# A minibinder at the helix and strand edge of a thiamine-binding domain protein

The surface that the binder covered had two parts: a helix bearing both hydrophobic and charged side chains, and beside it a β-strand with backbone groups free for pairing. It belonged to our target, a thiamine-binding protein domain-containing protein.

Here is the target sequence: MAIMEISVIPLGTGSTSLGRYVADIEKYLSEKNIPHKLTDMGTIIEGDVEELLKIAREVHEIPFKAGAKRVYTAIKIDDRRDKEVHLGDKVEHVKKHLNEAFT

And here is the starting minibinder, 81 residues long: QIDEAFDRFFALALEASREVGRLAPGDLEIRLETDGDWDGDRDRLDAAILVRTASLELVVLVGADGDRFTATKTRRRLPHQ

Structure prediction before any mutation:
């Protein structure tokens, strides 16, 4: 399980207001029932890394649908497990099954 | 259209994430910029995948423009002795 912080920044729009783009992204996440927390710096989403990357791809495209011509997206994923690994969790861990899909 | 470049880029990002997840605590950072071409149907992608652990830095620089796709990997082992 990982945590993604994603910031989607439309560039060169001529507008200083980002509120409409943020609202569009928030709407997408809510309609897809993706748990998330909106912050001043971006949006925090928890999930499996492959799922998070798919969400990032979709979210990056949203400003283009609203007329943006250039979009910069910063993504930080923290996939740290600095605590013990439970035996049951390790066996049922999403990463093990997704590694099967990765390869 | 930039979709093919996205597919290739996100495949590289997923591959990089696999290198971090079980070895040690680490960070995966992605910076992605795409530019929708309005005057010539050109699509541009510039991106970086940065993996940082206590012992390793991996940087993948990705560029796409028209039919071109480039990816350059730089791996640097961090000293710990």
């Amino acid at each position: 399980m990982a945590i993604m912080e994603i910031s989607v920044i439309p560039l060169g729009t001529g507008s200083t207001s980002l509120g409409r783009y943020v609202a569009d992204i928030e709407k997408y996440l809510s309609e897809k029932n993706i748990p998330h927390k909106l912050t001043d710096m971006g949006t925090i989403i928890e999930g499996d890394v492959e799922e998070l990357l798919k969400i990032a791809r979709e979210v990056h495209e949203i400003p283009f649908k609203a007329g943006a011509k250039r979009v910069y997206t910063a993504i930080k994923i923290d996939d740290r497990r600095d605590k013990e690994v439970h035996l049951g969790d390790k066996v049922e861990h999403v990463k093990k099954h997704l590694n099967e899909a990765f390869t | 259209q930039i979709d093919e470049a996205f597919d290739r880029f996100f495949a590289l990002a997923l591959e990089a994430s696999r290198e971090v997840g079980r070895l040690a605590p680490g960070d995966l950072e992605i910076r992605l910029e795409t530019d929708g071409d309005w005057d010539g149907d050109r699509d541009r992608l510039d991106a970086a995948i940065l993996v940082r652990t206590a012992s390793l830095e991996l940087v993948v620089l990705v560029g796409a423009d028209g039919d071109r796709f480039t990816a350059t990997k730089t791996r640097r082992r961090l000293p710990h002795q």

The binder's first helix lay against target Glu50, Leu53 and Arg57, while its first strand paired with the target from Lys69 to Ile77. Each trial made one substitution in the best design so far, which I will call the reference. Both the structures and the verdicts on whether binding rose, fell or held came from computation, not measurement.

## The loop and the start of the strand

Trial 1 was Gly26Gln, at a binder loop glycine that only grazed target Asp78, Asp79 and Arg80. The predicted call was greatly reduced binding. No reliable bound arrangement emerged, so there were no new contacts to inspect. Glycine can adopt backbone angles that strain other residues, and the loop may have needed that freedom, or simply lacked room for a side chain.

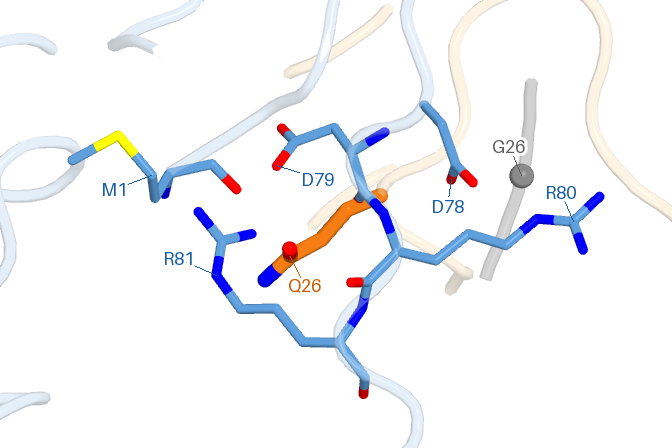
Gly26Gln overlaid on the reference pose, with the old residue gray, the new one orange, and target residues including Asp78, Asp79 and Arg80 blue. These views use one predicted model apiece and draw its polar contacts as dashes; the discussion ignores those that don't recur across predictions.

Trial 2, Leu28Pro, changed a binder strand residue that rested against target Ile77 and shared a backbone hydrogen bond with it. Placed in the reference, it shifted predicted binding very unfavorably, and the complex could not be modelled with confidence. Proline has no amide hydrogen to donate and tends to kink strands, so it probably disrupted the pairing.

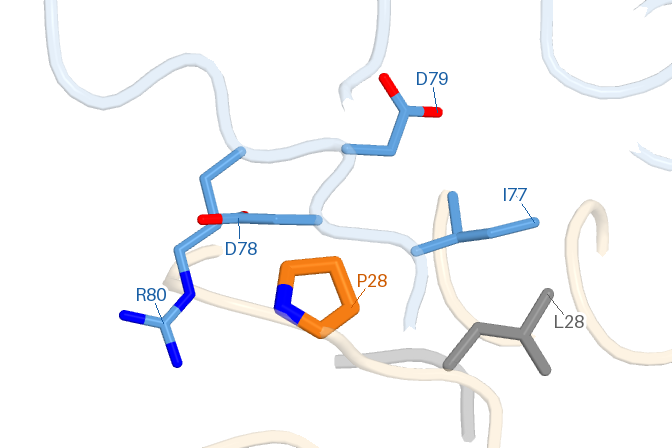
Leu28Pro overlaid on the reference pose, beside target Ile77 through Arg80.

Trial 3 replaced the same leucine, still against target Ile77, with its isomer: Leu28Ile. Predicted affinity stood below that of the reference. Isoleucine kept both the backbone bond and the packing, but neighboring binder Asp27 lost its salt bridge to target Arg80. Branching closer to the backbone may have nudged the loop out of place.

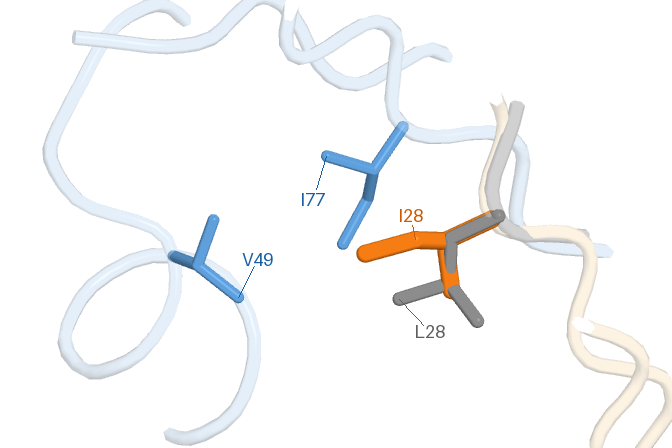
Leu28Ile with target Val49 and Ile77.

## The start of the helix

Trial 4, Phe6Val, removed a ring on the binder helix that lay across target Arg57, His60 and Glu61. Against the reference, computed binding came out better. Valine touched only Arg57, but binder Phe10 gained packing against target Ala56 and Ile75, and binder Asp3 came near the like-charged target Glu61. The smaller side chain plausibly let the helix settle and seat Phe10 more fully. This variant became the reference.

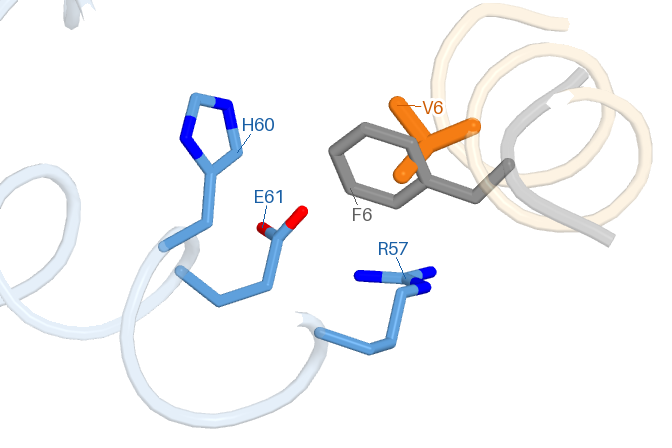
Phe6Val with target Arg57, His60 and Glu61.

Trial 5, Asp3Glu, lengthened that binder aspartate near target Glu61. The variant showed essentially unchanged predicted binding. Glu3 made a hydrogen bond involving backbone with target Arg57, and the close approach of negative charges was gone. Perhaps such interactions counted for little at the rim, where water competes and screens. Asp3 stayed.

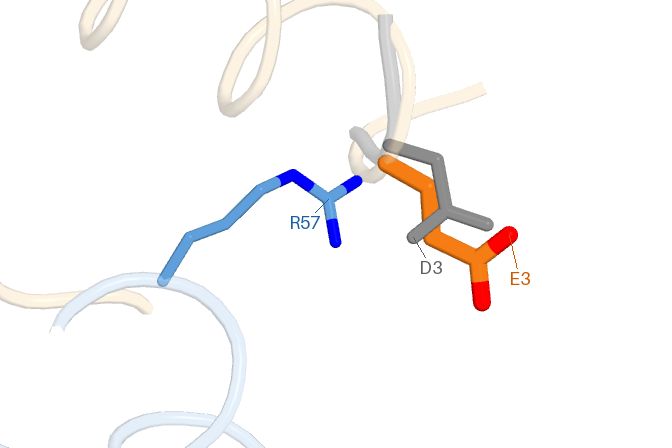
Asp3Glu near target Arg57, with the earlier binder overlaid on the new pose.

## Across the helix face and the paired strand

Trial 6 was Thr34Glu. This binder strand threonine hydrogen-bonded to target His60 and paired its backbone with Val71. The prediction called for much weaker binding, and gave the binder no dependable placement. A longer, charged side chain may have been costly to shield from water here, even with a histidine nearby.

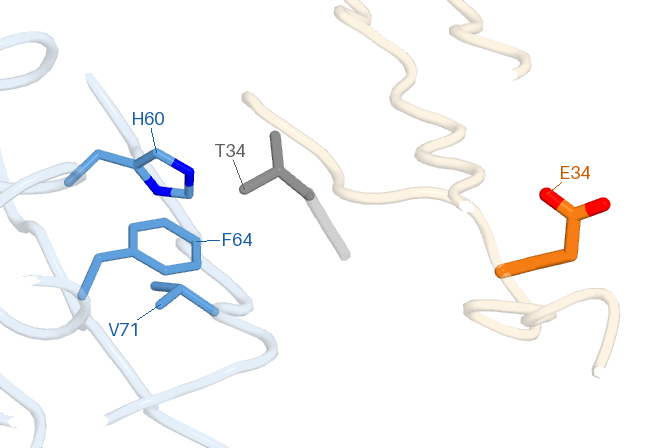
Thr34Glu overlaid on the reference pose, with target His60, Phe64 and Val71.

Trial 7, Leu14Lys, altered a binder helix leucine that leaned on target Glu50 and Leu53. Introduced into the reference, it moved predicted binding sharply downward and left the pose uncertain. Lysine might seem a natural partner for Glu50, but any attraction apparently failed to make up for leucine's hydrophobic fit against Leu53.

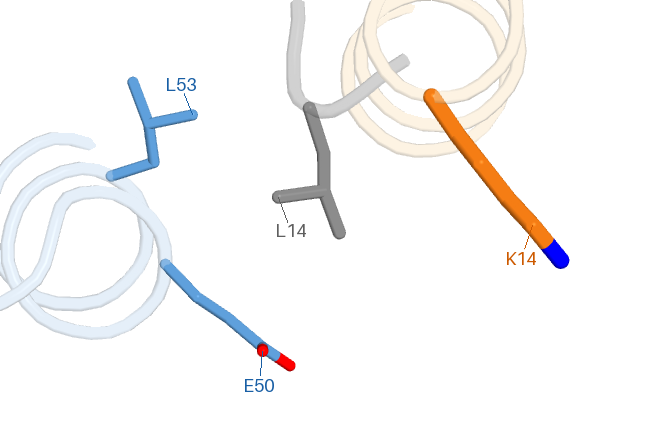
Leu14Lys overlaid on the reference pose, with target Glu50 and Leu53.

Trial 8 was Phe10Lys, one helical turn away, where the binder's ring sat among target Leu53, Ala56, Arg57 and Ile75. Expected affinity stood far below the reference's, with no convincing complex. The ring had bridged the target's helix and strand. Lysine likely gave up that packing while bringing a positive charge close to Arg57.

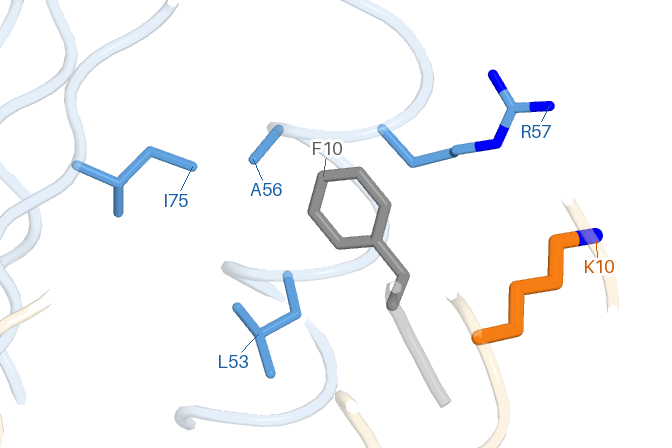
Phe10Lys overlaid on the reference pose, with target Leu53, Ala56, Arg57 and Ile75.

Trial 9, Leu14Phe, returned to the binder leucine on target Glu50 and Leu53. Compared with the reference, modelled binding was far worse, and no trustworthy pose was found. Taken with the lysine result, this suggested that hydrophobicity alone was not enough: the site also seemed to select for size and shape.

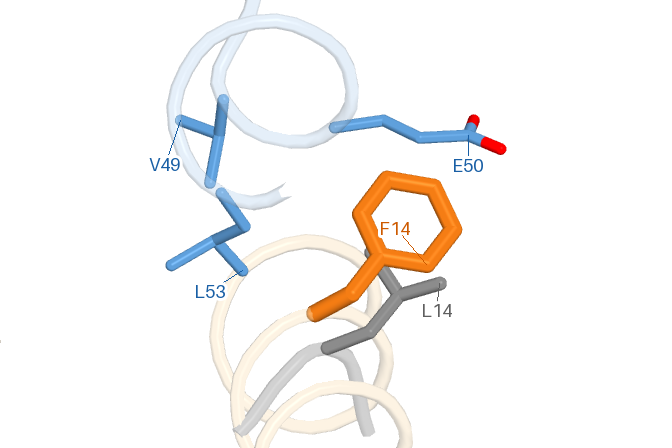
Leu14Phe overlaid on the reference pose, with target Val49, Glu50 and Leu53.

Trial 10, Glu33Ile, replaced a binder strand glutamate that formed a salt bridge with target Arg70 and lay against Tyr72. The variant showed much poorer predicted binding and could not be placed reliably. Isoleucine generally suits strands, but it cannot pair with arginine, and that charge pair may have helped hold the strands in alignment.

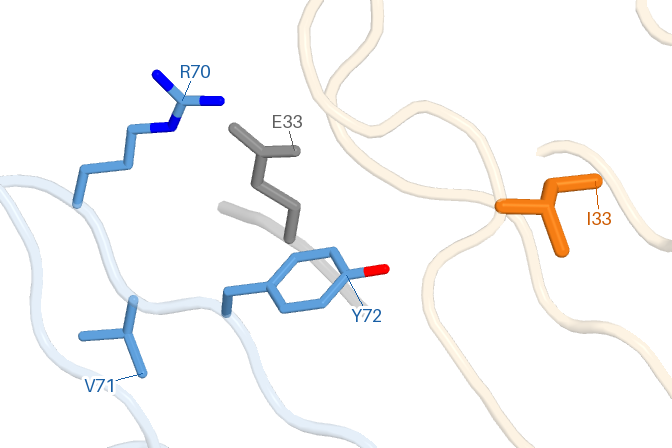
Glu33Ile overlaid on the reference pose, with target Arg70, Val71 and Tyr72.

Trial 11, Thr34Leu, revisited the binder threonine that hydrogen-bonded to target His60 and the backbone of Val71. The predicted call was greatly enhanced binding. Leucine nestled against target His60 and Thr73, and its backbone now paired with Thr73.

Notice that the pose itself had shifted, with the pairing moved two residues along the target strand. Binder Leu28 left target Ile77 to pair with Asp79. Binder Asp27 escaped the like charge of target Asp78 and settled against Arg80, while binder Val6 reached target His60. A nonpolar side chain probably favored this new register in a way glutamate could not, so the gain may have been spread across the interface. The reference now carried Phe6Val/Thr34Leu.

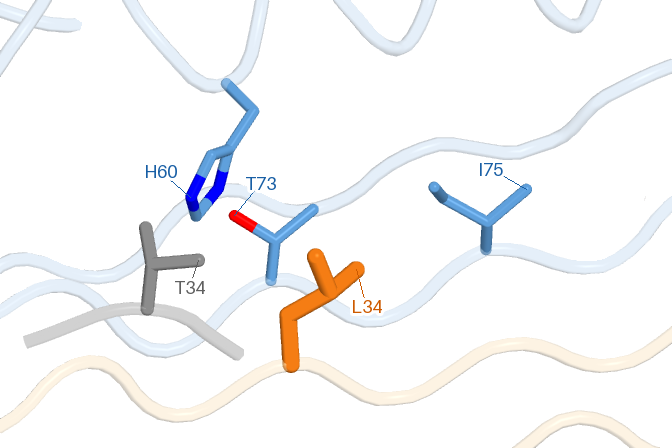
Thr34Leu with target His60, Thr73 and Ile75, the earlier binder overlaid on the new pose.

Trial 12 was Leu14His, at a binder leucine that still touched target Glu50 and Leu53 after the shift. In the new reference, it pushed computed binding steeply down, leaving no well-defined complex. Histidine is both flat and polar, so it may have shared the drawbacks of phenylalanine and lysine.

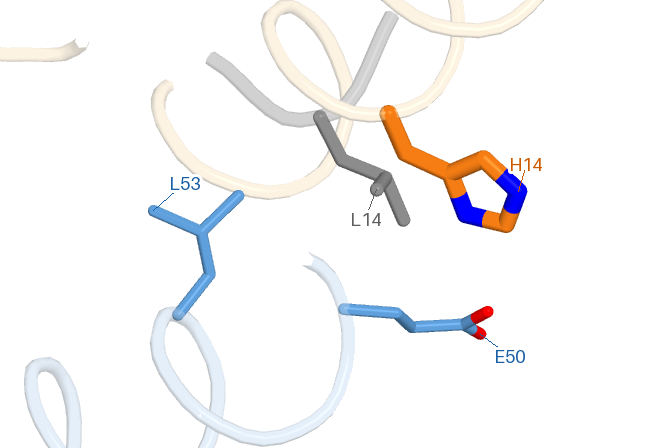
Leu14His overlaid on the reference pose, with target Glu50 and Leu53.

## Along the strand

Trial 13, Leu28Lys, changed a binder residue whose contact was now just a backbone bond with target Asp79. Predicted affinity stood about level with the reference. Lysine kept that bond and added packing and a salt bridge with Asp79. An exposed charge pair may barely repay the cost of displacing water and ordering a flexible side chain. Leu28 was retained.

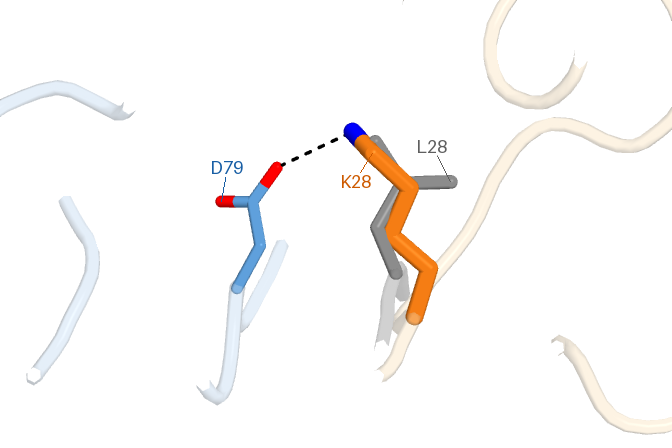
Leu28Lys with target Asp79.

Trial 14, Leu34Phe, enlarged the binder side chain resting on target His60 and Thr73. Set against the reference, predicted binding was worse. Phenylalanine preserved those contacts and the backbone bond, and also reached target Ile75, so the contacts alone did not explain the decline. The rigid ring may have fitted less comfortably than leucine.

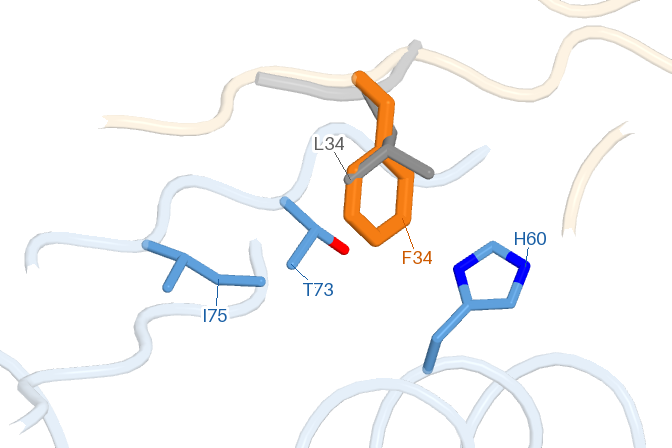
Leu34Phe with target His60, Thr73 and Ile75.

Trial 15 was Leu32Tyr, in the middle of the binder strand, where leucine met target Ile75 through both backbone pairing and side-chain packing. The variant showed far poorer computed binding, and its position on the target was unresolved. Tyrosine's ring and hydroxyl were probably too bulky and polar for this hydrophobic seam.

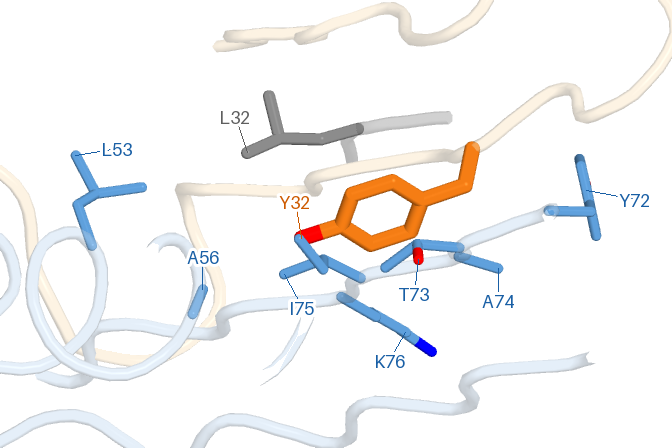
Leu32Tyr overlaid on the reference pose, with target Leu53, Ala56 and Tyr72 through Lys76.

## The end of the strand and its loop

Trial 16, Gly36Tyr, added a ring where a binder glycine paired with the backbone of target Val71. The prediction was no appreciable change in binding. Tyrosine kept the pairing and touched target Phe64, and binder Asp37 gained a salt bridge to target Arg70. However, binder Leu34 lost contact with target His60, so gains and losses may have cancelled. Gly36 remained.

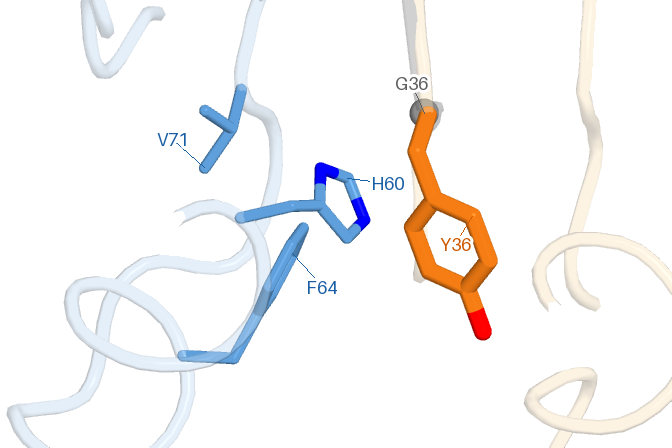
Gly36Tyr with target His60, Phe64 and Val71.

Trial 17, Trp38Thr, replaced a binder loop tryptophan that lay against target Lys69. Placed in the reference, it shifted predicted binding favorably. Threonine packed against target Phe64 and hydrogen-bonded to the backbone of Lys69 through both its own backbone and its hydroxyl. Binder Asp39 also came to rest on Lys69. The smaller residue seemingly let the loop approach and extend the strand pairing, and it was carried forward.

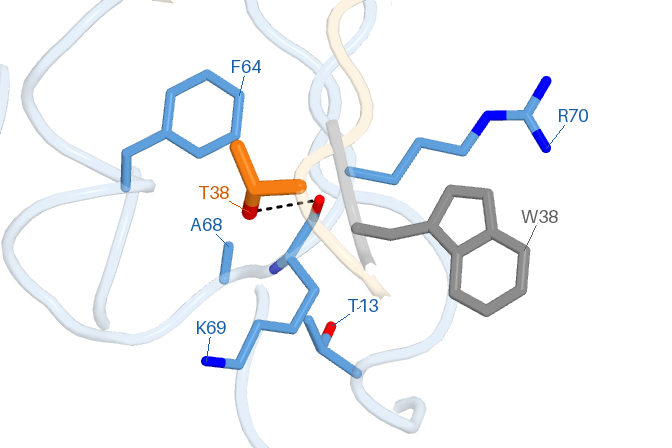
Trp38Thr with target residues including Phe64, Ala68, Lys69 and Arg70.

## The middle of the helix

Trial 18, Ala13Leu, enlarged a binder helix alanine that touched target Leu53. Expected affinity stood far below that of the reference, and no credible bound structure emerged. The helices probably met so closely here that a methyl group fitted where leucine would force them apart.

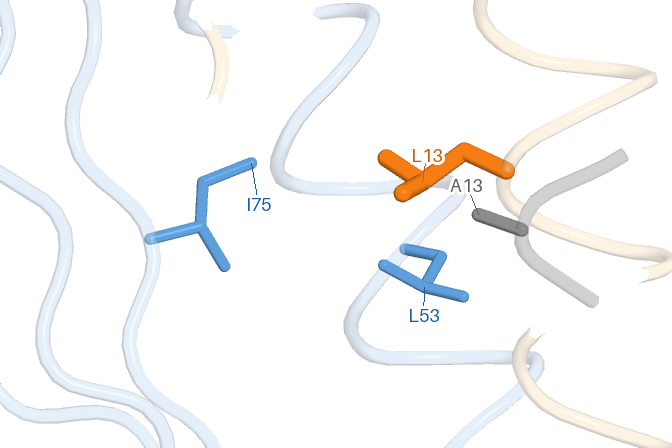
Ala13Leu with target Leu53 and Ile75.

## The interface as a whole

The best design of the series was Phe6Val/Thr34Leu/Trp38Thr. It was predicted to bind far better than the start, and its interface was modelled with confidence.

Here is its sequence: QIDEAVDRFFALALEASREVGRLAPGDLEIRLELDGDTDGDRDRLDAAILVRTASLELVVLVGADGDRFTATKTRRRLPHQ

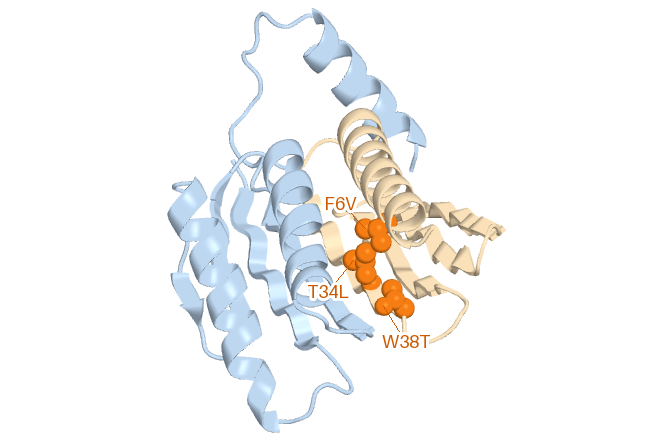
The whole final complex, with the target pale blue, the binder pale orange, and side chains that differ from the start as orange spheres.

So what did this target want from a binder? The predictions favored a long run of backbone pairing, from binder position 28 at target Asp79 to position 38 at target Lys69. Along it, they favored aliphatic side chains, with leucine preferred to the aromatic rings tried at binder positions 32 and 34, and a small hydrogen-bonding threonine at 38. Binder Ile30 also lined this seam, though it was never varied. Acidic binder residues faced target Arg70 and Tyr72, and glutamate was preferred to isoleucine at 33, a comparison made only in the earlier register.

On the binder helix, the predictions favored a compact valine at 6, phenylalanine at 10 to span the target's helix and strand, and alanine at 13 with leucine at 14 against target Leu53. They argued against charge at binder positions 10, 14 and 34, extra bulk at 13 and 26, rings at 14, and proline or isoleucine at 28, at least in the earlier register. Added contacts alone did not ensure better predicted binding; the favored design combined extended strand pairing with side chains that appeared to match the space available.